# Mutations in a nanobody designed against a Streptomyces peptidase inhibitor family I36 protein

Target sequence: MALLPTPANAAASAWSCPVGDFCAYTGDNGAGSRCNWTGDDPDWTNGLIVCGWAAGTRVQSVFNNGTTGAPVSAYTATSYGGTKVFCLARGSQLNLSGVGTYLRSHTWDC

Starting nanobody sequence: QVQLVESGGGLVQVGGSLRLSCVVSGSDFSIYYMGWYRQAPGKRREMVADISGSGNPYYAGSVKGRFTISRDNAKKTSYLQMNNVKPEDTGVYYCRLGRQGAYWGQGTQVTVSS

The two are predicted to dock like this:
């Protein structure tokens, strides 16, 4: 039913993020393609979690939907290198400035 | 309840070797990165090495070629083999489970004597 929370095209795209995860999106306001993580990841393009768009597409928004109170830091290079773009508190939803930024790693710590 | 217990720290001479261990209990292990960090007096804690659940390692430039991180998923244990140690390797070494939350060991002291 269109008023139920299950209409896939209307309600599900806004800041959808599994409880306990950090989420990154290719559009503003939690829109577009999403990648999400329950733990740290020193290389978004490698390992157990591979974010298929990360190498070619800028991040436009992020959401810390964690459950422990831990913040998230994200970085423009692998291995927590390059520029630390944000320290995102639990529960925060953030649109990155301008055209967004390529991100390649994050840790659940600032 | 998640616990991380480091062991193997101590005094080591310049150019020597030391192996650190970190045993994790109370958590899934194989799906998370394991990290080793260190903190020297007056400095911020810095990443030394990280290793994926499948065994892919990452190193800080200052230790690459000298230190080796490994893990044994069956034992929920991570290891840091420190070779050719230098005075600047002195510090408290912490393991980290790369899971959401504050999952650190209590630290183990490594002191490199000349």
């Amino acid at each position: 039913m269109a008023l139920l929370p299950t209409p896939a095209n209307a309600a599900a795209s806004a800041w959808s993020c599994p409880v306990g995860d950090f989420c990154a999106y290719t559009g503003d306001n939690g829109a577009g393609s999403r990648c999400n993580w329950t733990g740290d990841d020193p290389d978004w393009t490698n390992g157990l979690i591979v974010c298929g768009w990360a190498a070619g597409t800028r991040v436009q928004s992020v959401f810390n939907n964690g459950t422990t109170g831990a913040p998230v830091s994200a970085y423009t290079a692998t291995s927590y290198g390059g520029t630390k773009v944000f320290c995102l508190a639990r529960g925060s939803q953030l649109n990155l400035s301008g055209v967004g930024t390529y991100l390649r790693s994050h840790t659940w710590d600032c | 309840q998640v616990q991380l217990v480091e062991s193997g720290g101590g005094l080591v001479q310049v150019g020597g070797s030391l192996r650190l261990s970190c045993v994790v209990s109370g958590s899934d292990f194989s799906i998370y990165y394991m990290g080793w960090y260190r903190q020297a007096p007056g400095k911020r804690r810095e990443m030394v090495a990280d290793i994926s659940g499948s065994g892919n390692p990452y190193y800080a430039g200052s230790v690459k070629g000298r230190f080796t991180i490994s893990r044994d998923n069956a034992k929920k244990t991570s290891y840091l083999q420190m070779n050719n140690v230098k005075p600047e390797d002195t510090g408290v070494y912490y393991c980290r489970l790369g899971r959401q939350g504050a999952y650190w060991g209590q630290g183990t002291q490594v002191t490199v004597s000349s």

The site lay mostly on target loops and included several aspartates. Both chains are numbered sequentially, without an antibody numbering scheme. All structures and binding effects described here were computed, not measured.

In the starting model, the binder's CDR3 loop made most of the polar contacts, through Arg96, Gly98 and Gln100. Binder Tyr32 and Tyr33 in CDR1, Asp50 and Tyr58 in CDR2, and framework Met47 completed the interface. Each variant was built from, and compared with, the best design to that point, called the working design.

## Tyrosine 33 to phenylalanine, arginine 99 to tyrosine, glutamine 100 to arginine

With these mutations, the binder was predicted to bind much less readily. Binder Tyr33 had rested against target Asp41 and Pro42, while Arg99 had only grazed the target. Binder Gln100 had hydrogen-bonded to target Gly20, Thr38, Thr67 and Thr68. The variant had no reliable pose, so its new contacts were unknown.

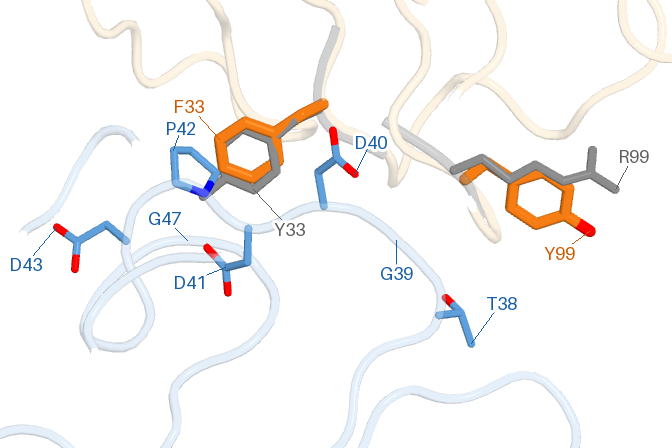
Tyrosine 33 to phenylalanine and arginine 99 to tyrosine, overlaid on the earlier pose near target Thr38 to Asp43, with old side chains gray, new ones orange and target residues blue. Each close-up shows one of several predicted models, with close polar atoms joined by dashes; the description keeps to bonds found in a majority of the models.

## Tyrosine 33 to phenylalanine, glycine 98 to proline, glutamine 100 to glutamate

When these mutations were made, predicted binding was poorer, and the pose was uncertain. Binder Gly98 had shared a backbone hydrogen bond with target Asp40. Proline restricts the backbone and lacks an amide hydrogen, either of which could have disturbed that pairing.

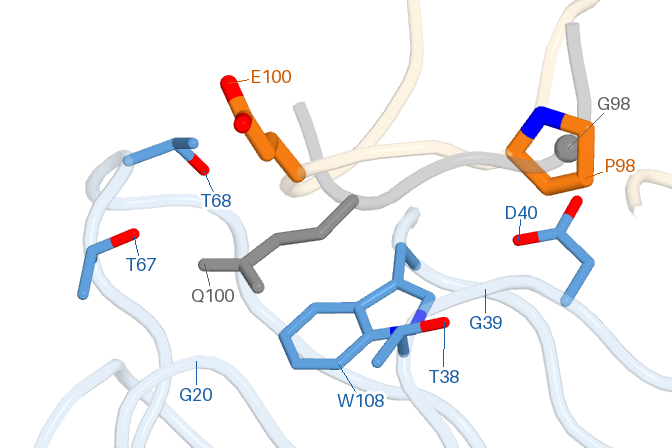
Glutamine 100 to glutamate and glycine 98 to proline, overlaid on the earlier pose near target Gly20, Asp40 and Thr68.

## Isoleucine 31 to phenylalanine, arginine 99 to valine, tyrosine 103 to arginine

This combination tended to worsen modelled binding and left the placement unresolved. Binder Ile31 had only brushed target Leu48, and Arg99 and Tyr103 had been similarly peripheral. Such light contacts did not explain the loss.

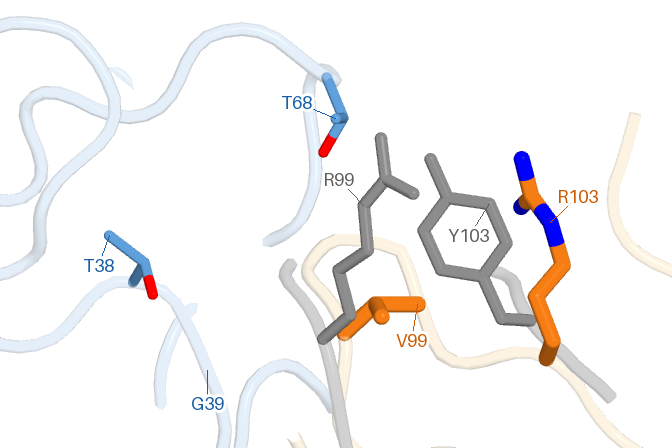
Arginine 99 to valine and tyrosine 103 to arginine, with target Thr38, Gly39 and Thr68.

## Isoleucine 31 to phenylalanine, tyrosine 32 to leucine, glutamine 100 to asparagine

Carrying these mutations, the binder was expected to bind far less readily. Binder Tyr32 had lain against target Gly39, and leucine removed its flat ring. Asparagine kept the amide of binder Gln100 but may have been too short for the same hydrogen bonds. No dependable pose was available to check this.

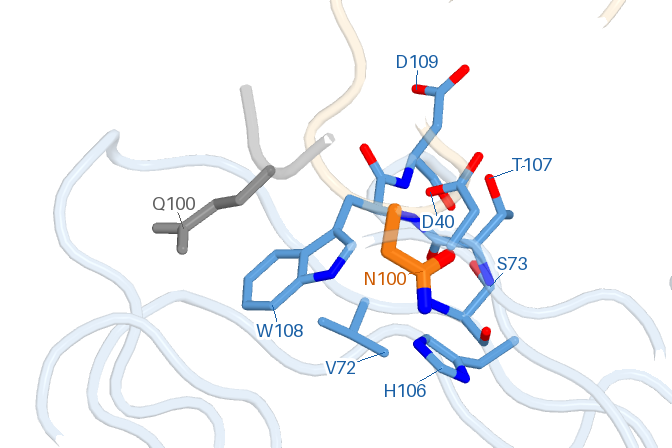
Glutamine 100 to asparagine, overlaid on the earlier pose, with target Asp40, Val72 and His106 to Asp109.

## Tyrosine 33 to phenylalanine, glycine 53 to serine, glutamine 100 to glutamate

Once these mutations were made, binding was likely to be poorer, with no settled pose. Binder Gly53 had lacked any steady contact. Glutamate at binder position 100 preserved glutamine's length but could not normally donate hydrogen bonds, a plausible drawback beside the target's backbone carbonyls.

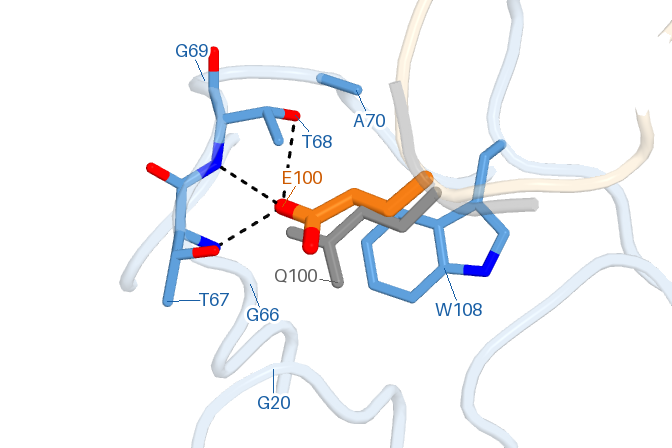
Glutamine 100 to glutamate, with target Gly20, Gly66 to Ala70 and Trp108.

## Glycine 98 to isoleucine, glutamine 100 to glutamate, glycine 101 to tyrosine

This set worsened predicted binding sharply and gave no trustworthy complex. Binder Gly98 had paired with target Asp40, and Gly101 had lightly touched target Thr68, Ala70 and Trp108. Two bulky replacements may have crowded CDR3, while glutamate added negative charge near an acidic surface.

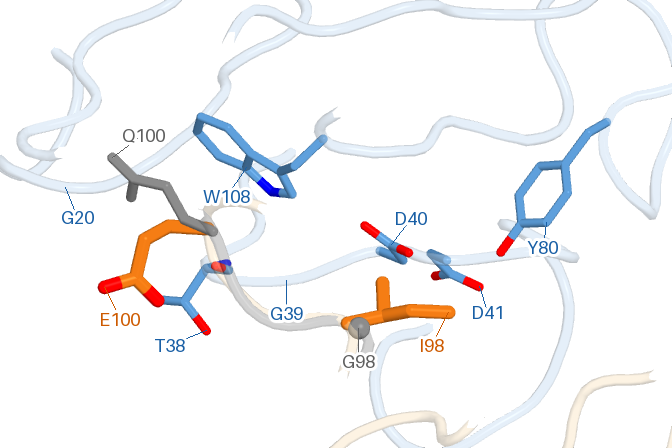
Glutamine 100 to glutamate and glycine 98 to isoleucine, overlaid on the earlier pose near target Gly20, Asp40 and Trp108.

## Tyrosine 32 to asparagine, aspartate 50 to asparagine, glutamine 100 to methionine

With these mutations, the binder was computed to bind much less readily and could not be placed reliably. Binder Asp50 had hydrogen-bonded to target Tyr80, which asparagine could in principle also do. Losing the ring at binder position 32 or the side-chain hydrogen bonds at 100 offered likelier explanations.

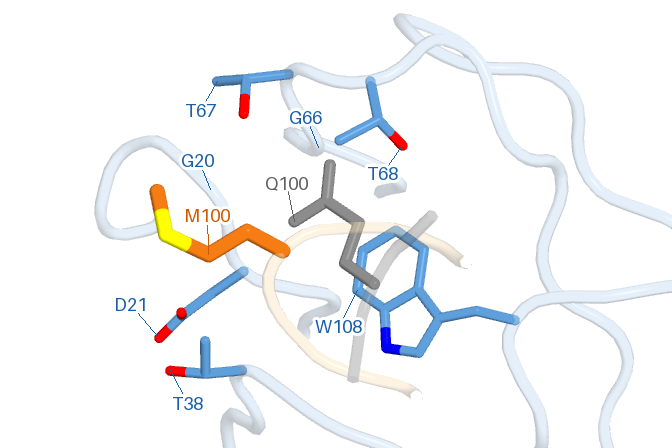
Glutamine 100 to methionine, with target Gly20, Asp21, Thr68 and Trp108.

## Tyrosine 32 to threonine, aspartate 50 to asparagine, tyrosine 103 to lysine

When these were introduced, predicted binding was poorer and the pose remained in doubt. Threonine offered less surface than binder Tyr32 to cover target Gly39. Every replacement of that tyrosine had accompanied a loss, although never as a lone mutation. The starting sequence remained the working design.

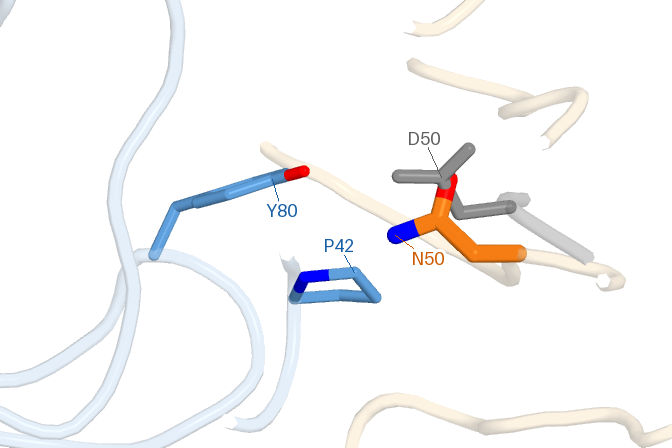
Aspartate 50 to asparagine, with target Pro42 and Tyr80.

## Tyrosine 33 to phenylalanine, glycine 98 to serine, glutamine 100 to arginine

This combination improved predicted binding and became the working design. Binder Phe33 left target Asp41 and Pro42 for Gly39, Leu48 and Ile49, a greasier patch suited to a ring without a hydroxyl. Binder Ser98 hydrogen-bonded to both the backbone and side chain of target Asp40. Binder Arg100 gave up several of glutamine's hydrogen bonds but kept the backbone pairing with target Thr38 and formed a salt bridge with Asp21.

Elsewhere, binder Tyr37 met target Tyr80, binder Ser52 met target Leu48, and binder Arg96 added target Asp109 to its salt bridge with Asp40. Phe33 and Arg100 had also appeared in the first variant, so their value apparently depended on binder positions 98 and 99.

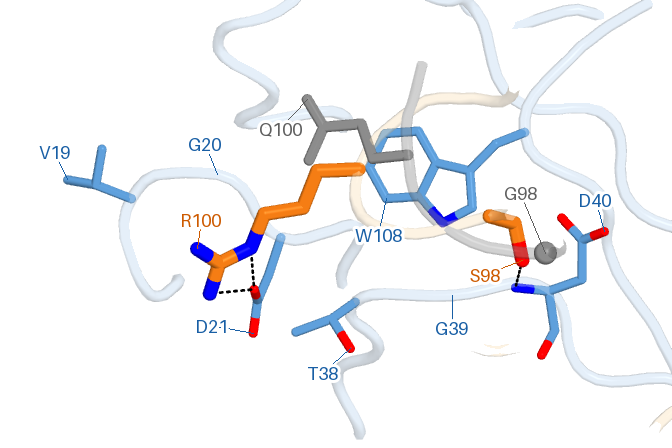
Glutamine 100 to arginine and glycine 98 to serine, with target Asp21, Thr38, Asp40 and Trp108.

## Isoleucine 31 to arginine, phenylalanine 33 to tyrosine, alanine 102 to serine

After these mutations, the binder was predicted to bind far less readily, with no clear pose, and they were dropped. Binder Ile31 and Ala102 had made little or no contact. The restored hydroxyl at binder position 33 may have suited target Leu48 and Ile49 poorly.

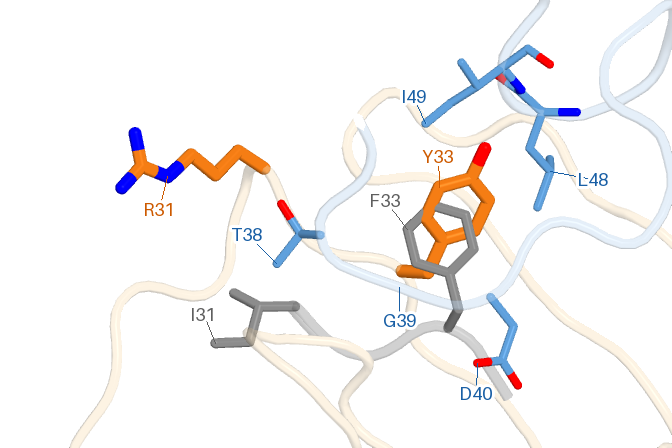
Phenylalanine 33 to tyrosine and isoleucine 31 to arginine, with target Gly39, Leu48 and Ile49.

## Aspartate 50 to histidine, arginine 99 to tyrosine, glycine 101 to glutamate

When these mutations were made, predicted binding was much better, and the variant became the working design. Binder His50 lost the hydrogen bond to target Tyr80 but lay against Asp40 as well as Pro42. Removing a negative charge there plausibly eased repulsion, although asparagine had also removed it in two weaker variants.

Binder Tyr99 settled against target Thr38, and binder Glu101 against target Thr68, firming up two marginal contacts. No mutation could be credited alone. Tyr99 had also been in the first variant, which again suggested that context mattered.

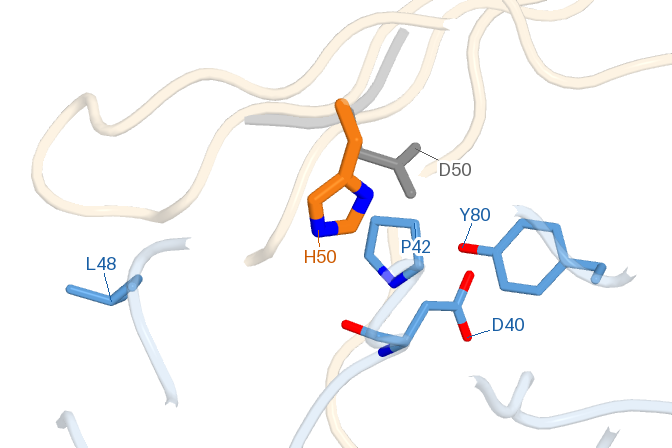
Aspartate 50 to histidine, with target Asp40, Pro42, Leu48 and Tyr80.

## Phenylalanine 33 to leucine, serine 98 to glycine, tyrosine 99 to serine

This set greatly worsened modelled binding and yielded no dependable pose. It removed the binder rings that had covered target Gly39, Leu48 and Thr38, along with the serine hydroxyl beside target Asp40. The smaller side chains probably filled the interface less well.

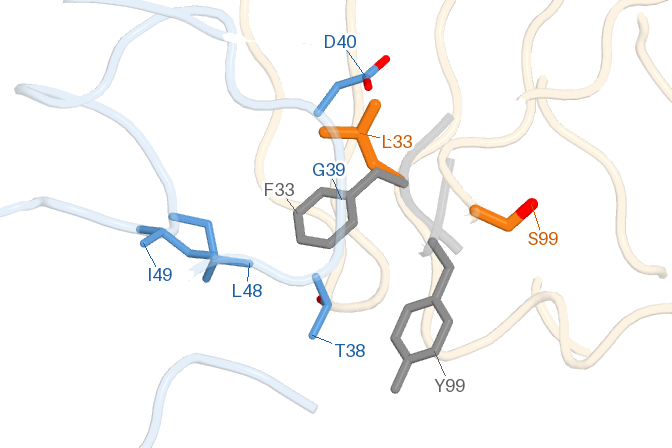
Phenylalanine 33 to leucine and tyrosine 99 to serine, overlaid on the earlier pose near target Thr38, Gly39 and Leu48.

## Histidine 50 to aspartate, arginine 100 to glutamate, glutamate 101 to proline

With these mutations, the binder was expected to bind much less readily, and its placement was uncertain. Acids replaced binder His50, beside target Asp40, and binder Arg100, the partner of target Asp21, inviting repulsion at both points. Proline at binder position 101 may also have strained the loop near target Thr68.

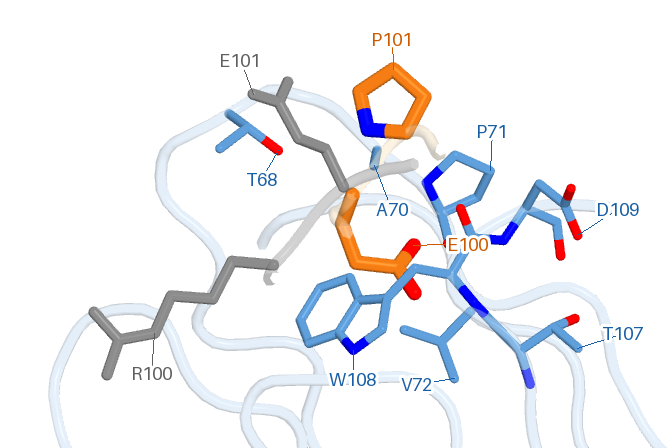
Arginine 100 to glutamate and glutamate 101 to proline, overlaid on the earlier pose, with target Thr68, Ala70 and Trp108.

## Phenylalanine 33 to tyrosine, arginine 96 to threonine, tyrosine 99 to aspartate

Once these were made, binding was likely to be far poorer, and no firm pose emerged. Short, neutral threonine could not reproduce the salt bridges from binder Arg96 to target Asp40 and Asp109. Aspartate at binder position 99 also exchanged a ring on target Thr38 for a potentially repulsive charge.

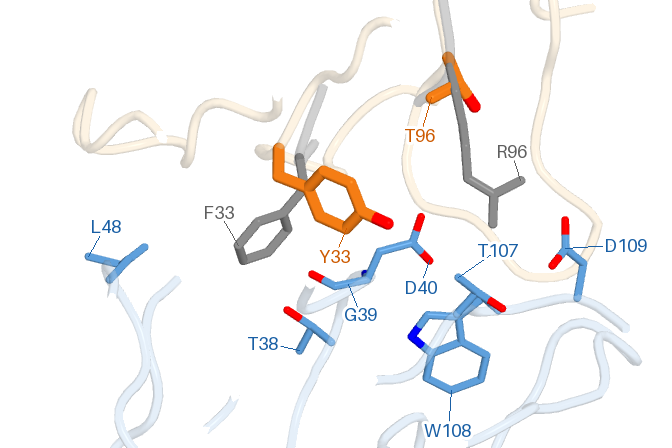
Phenylalanine 33 to tyrosine and arginine 96 to threonine, overlaid on the earlier pose near target Asp40, Leu48 and Asp109.

## Phenylalanine 33 to tryptophan, tyrosine 58 to threonine, arginine 100 to histidine

This combination weakened predicted binding greatly and left the complex unresolved. Binder Tyr58 had lain against target Pro42 and hydrogen-bonded to Asp43, contacts probably beyond threonine's reach. Histidine, shorter than binder Arg100 and mostly neutral, was an unlikely partner for target Asp21.

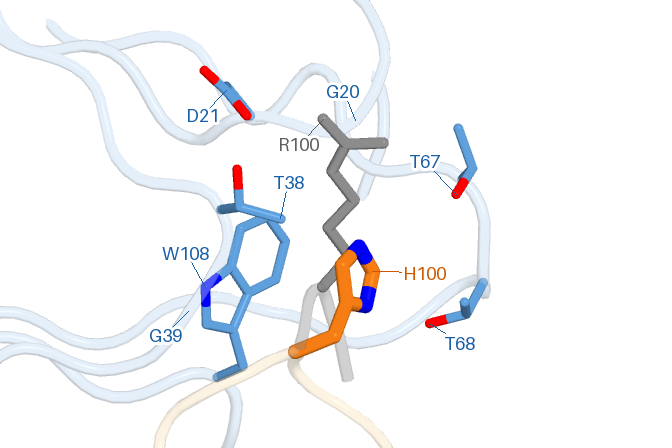
Arginine 100 to histidine, with target Gly20, Asp21, Thr38 and Trp108.

## Phenylalanine 33 to tryptophan, serine 98 to aspartate, tyrosine 99 to asparagine

Bearing these mutations, the binder was predicted to bind far less readily, without a reliable pose. Aspartate at binder position 98 put a like charge beside target Asp40. Tryptophan may have overfilled the space by target Leu48, while asparagine offered less surface to target Thr38.

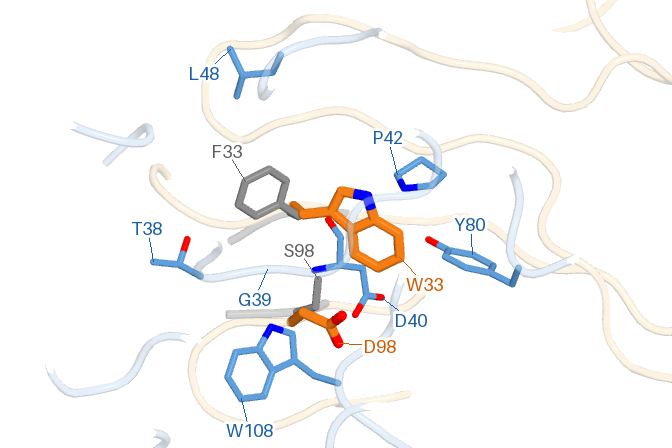
Phenylalanine 33 to tryptophan and serine 98 to aspartate, overlaid on the earlier pose near target Gly39, Asp40 and Leu48.

## The final design and the target's preferences

The best design carried Phe33, His50, Ser98, Tyr99, Arg100 and Glu101. It had a confidently modelled interface and was predicted to bind far better than the starting nanobody.

Final sequence: QVQLVESGGGLVQVGGSLRLSCVVSGSDFSIYFMGWYRQAPGKRREMVAHISGSGNPYYAGSVKGRFTISRDNAKKTSYLQMNNVKPEDTGVYYCRLSYREAYWGQGTQVTVSS

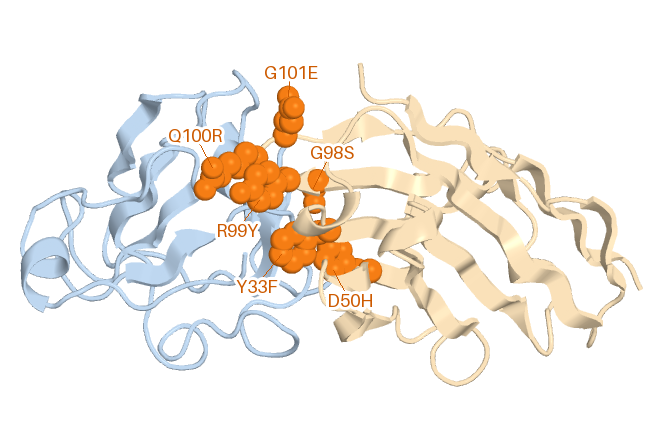
The final complex, with the target pale blue, the binder pale orange and side chains that differ from the start as orange spheres.

Because mutations always came in threes, individual preferences remained inferences. The predictions favored meeting the target's aspartates with positive charges and hydrogen-bond donors: binder Arg96 for Asp40 and Asp109, Arg100 for Asp21, and a small Ser98 for the Asp40 backbone. They also favored rings on the exposed loops, with binder Phe33 on target Gly39 and Leu48, His50 on Asp40 and Pro42, Tyr58 on Pro42 and Asp43, and Tyr99 on Thr38. Binder Tyr37 and Met47 added framework packing on target Tyr80.

The predictions argued against acids at binder positions 50 and 98 to 100, although glutamate was accommodated at 101. They also disfavored proline or isoleucine at 98, replacing Tyr32, and exchanging Phe33 for leucine, tyrosine or tryptophan once it lay against target Leu48.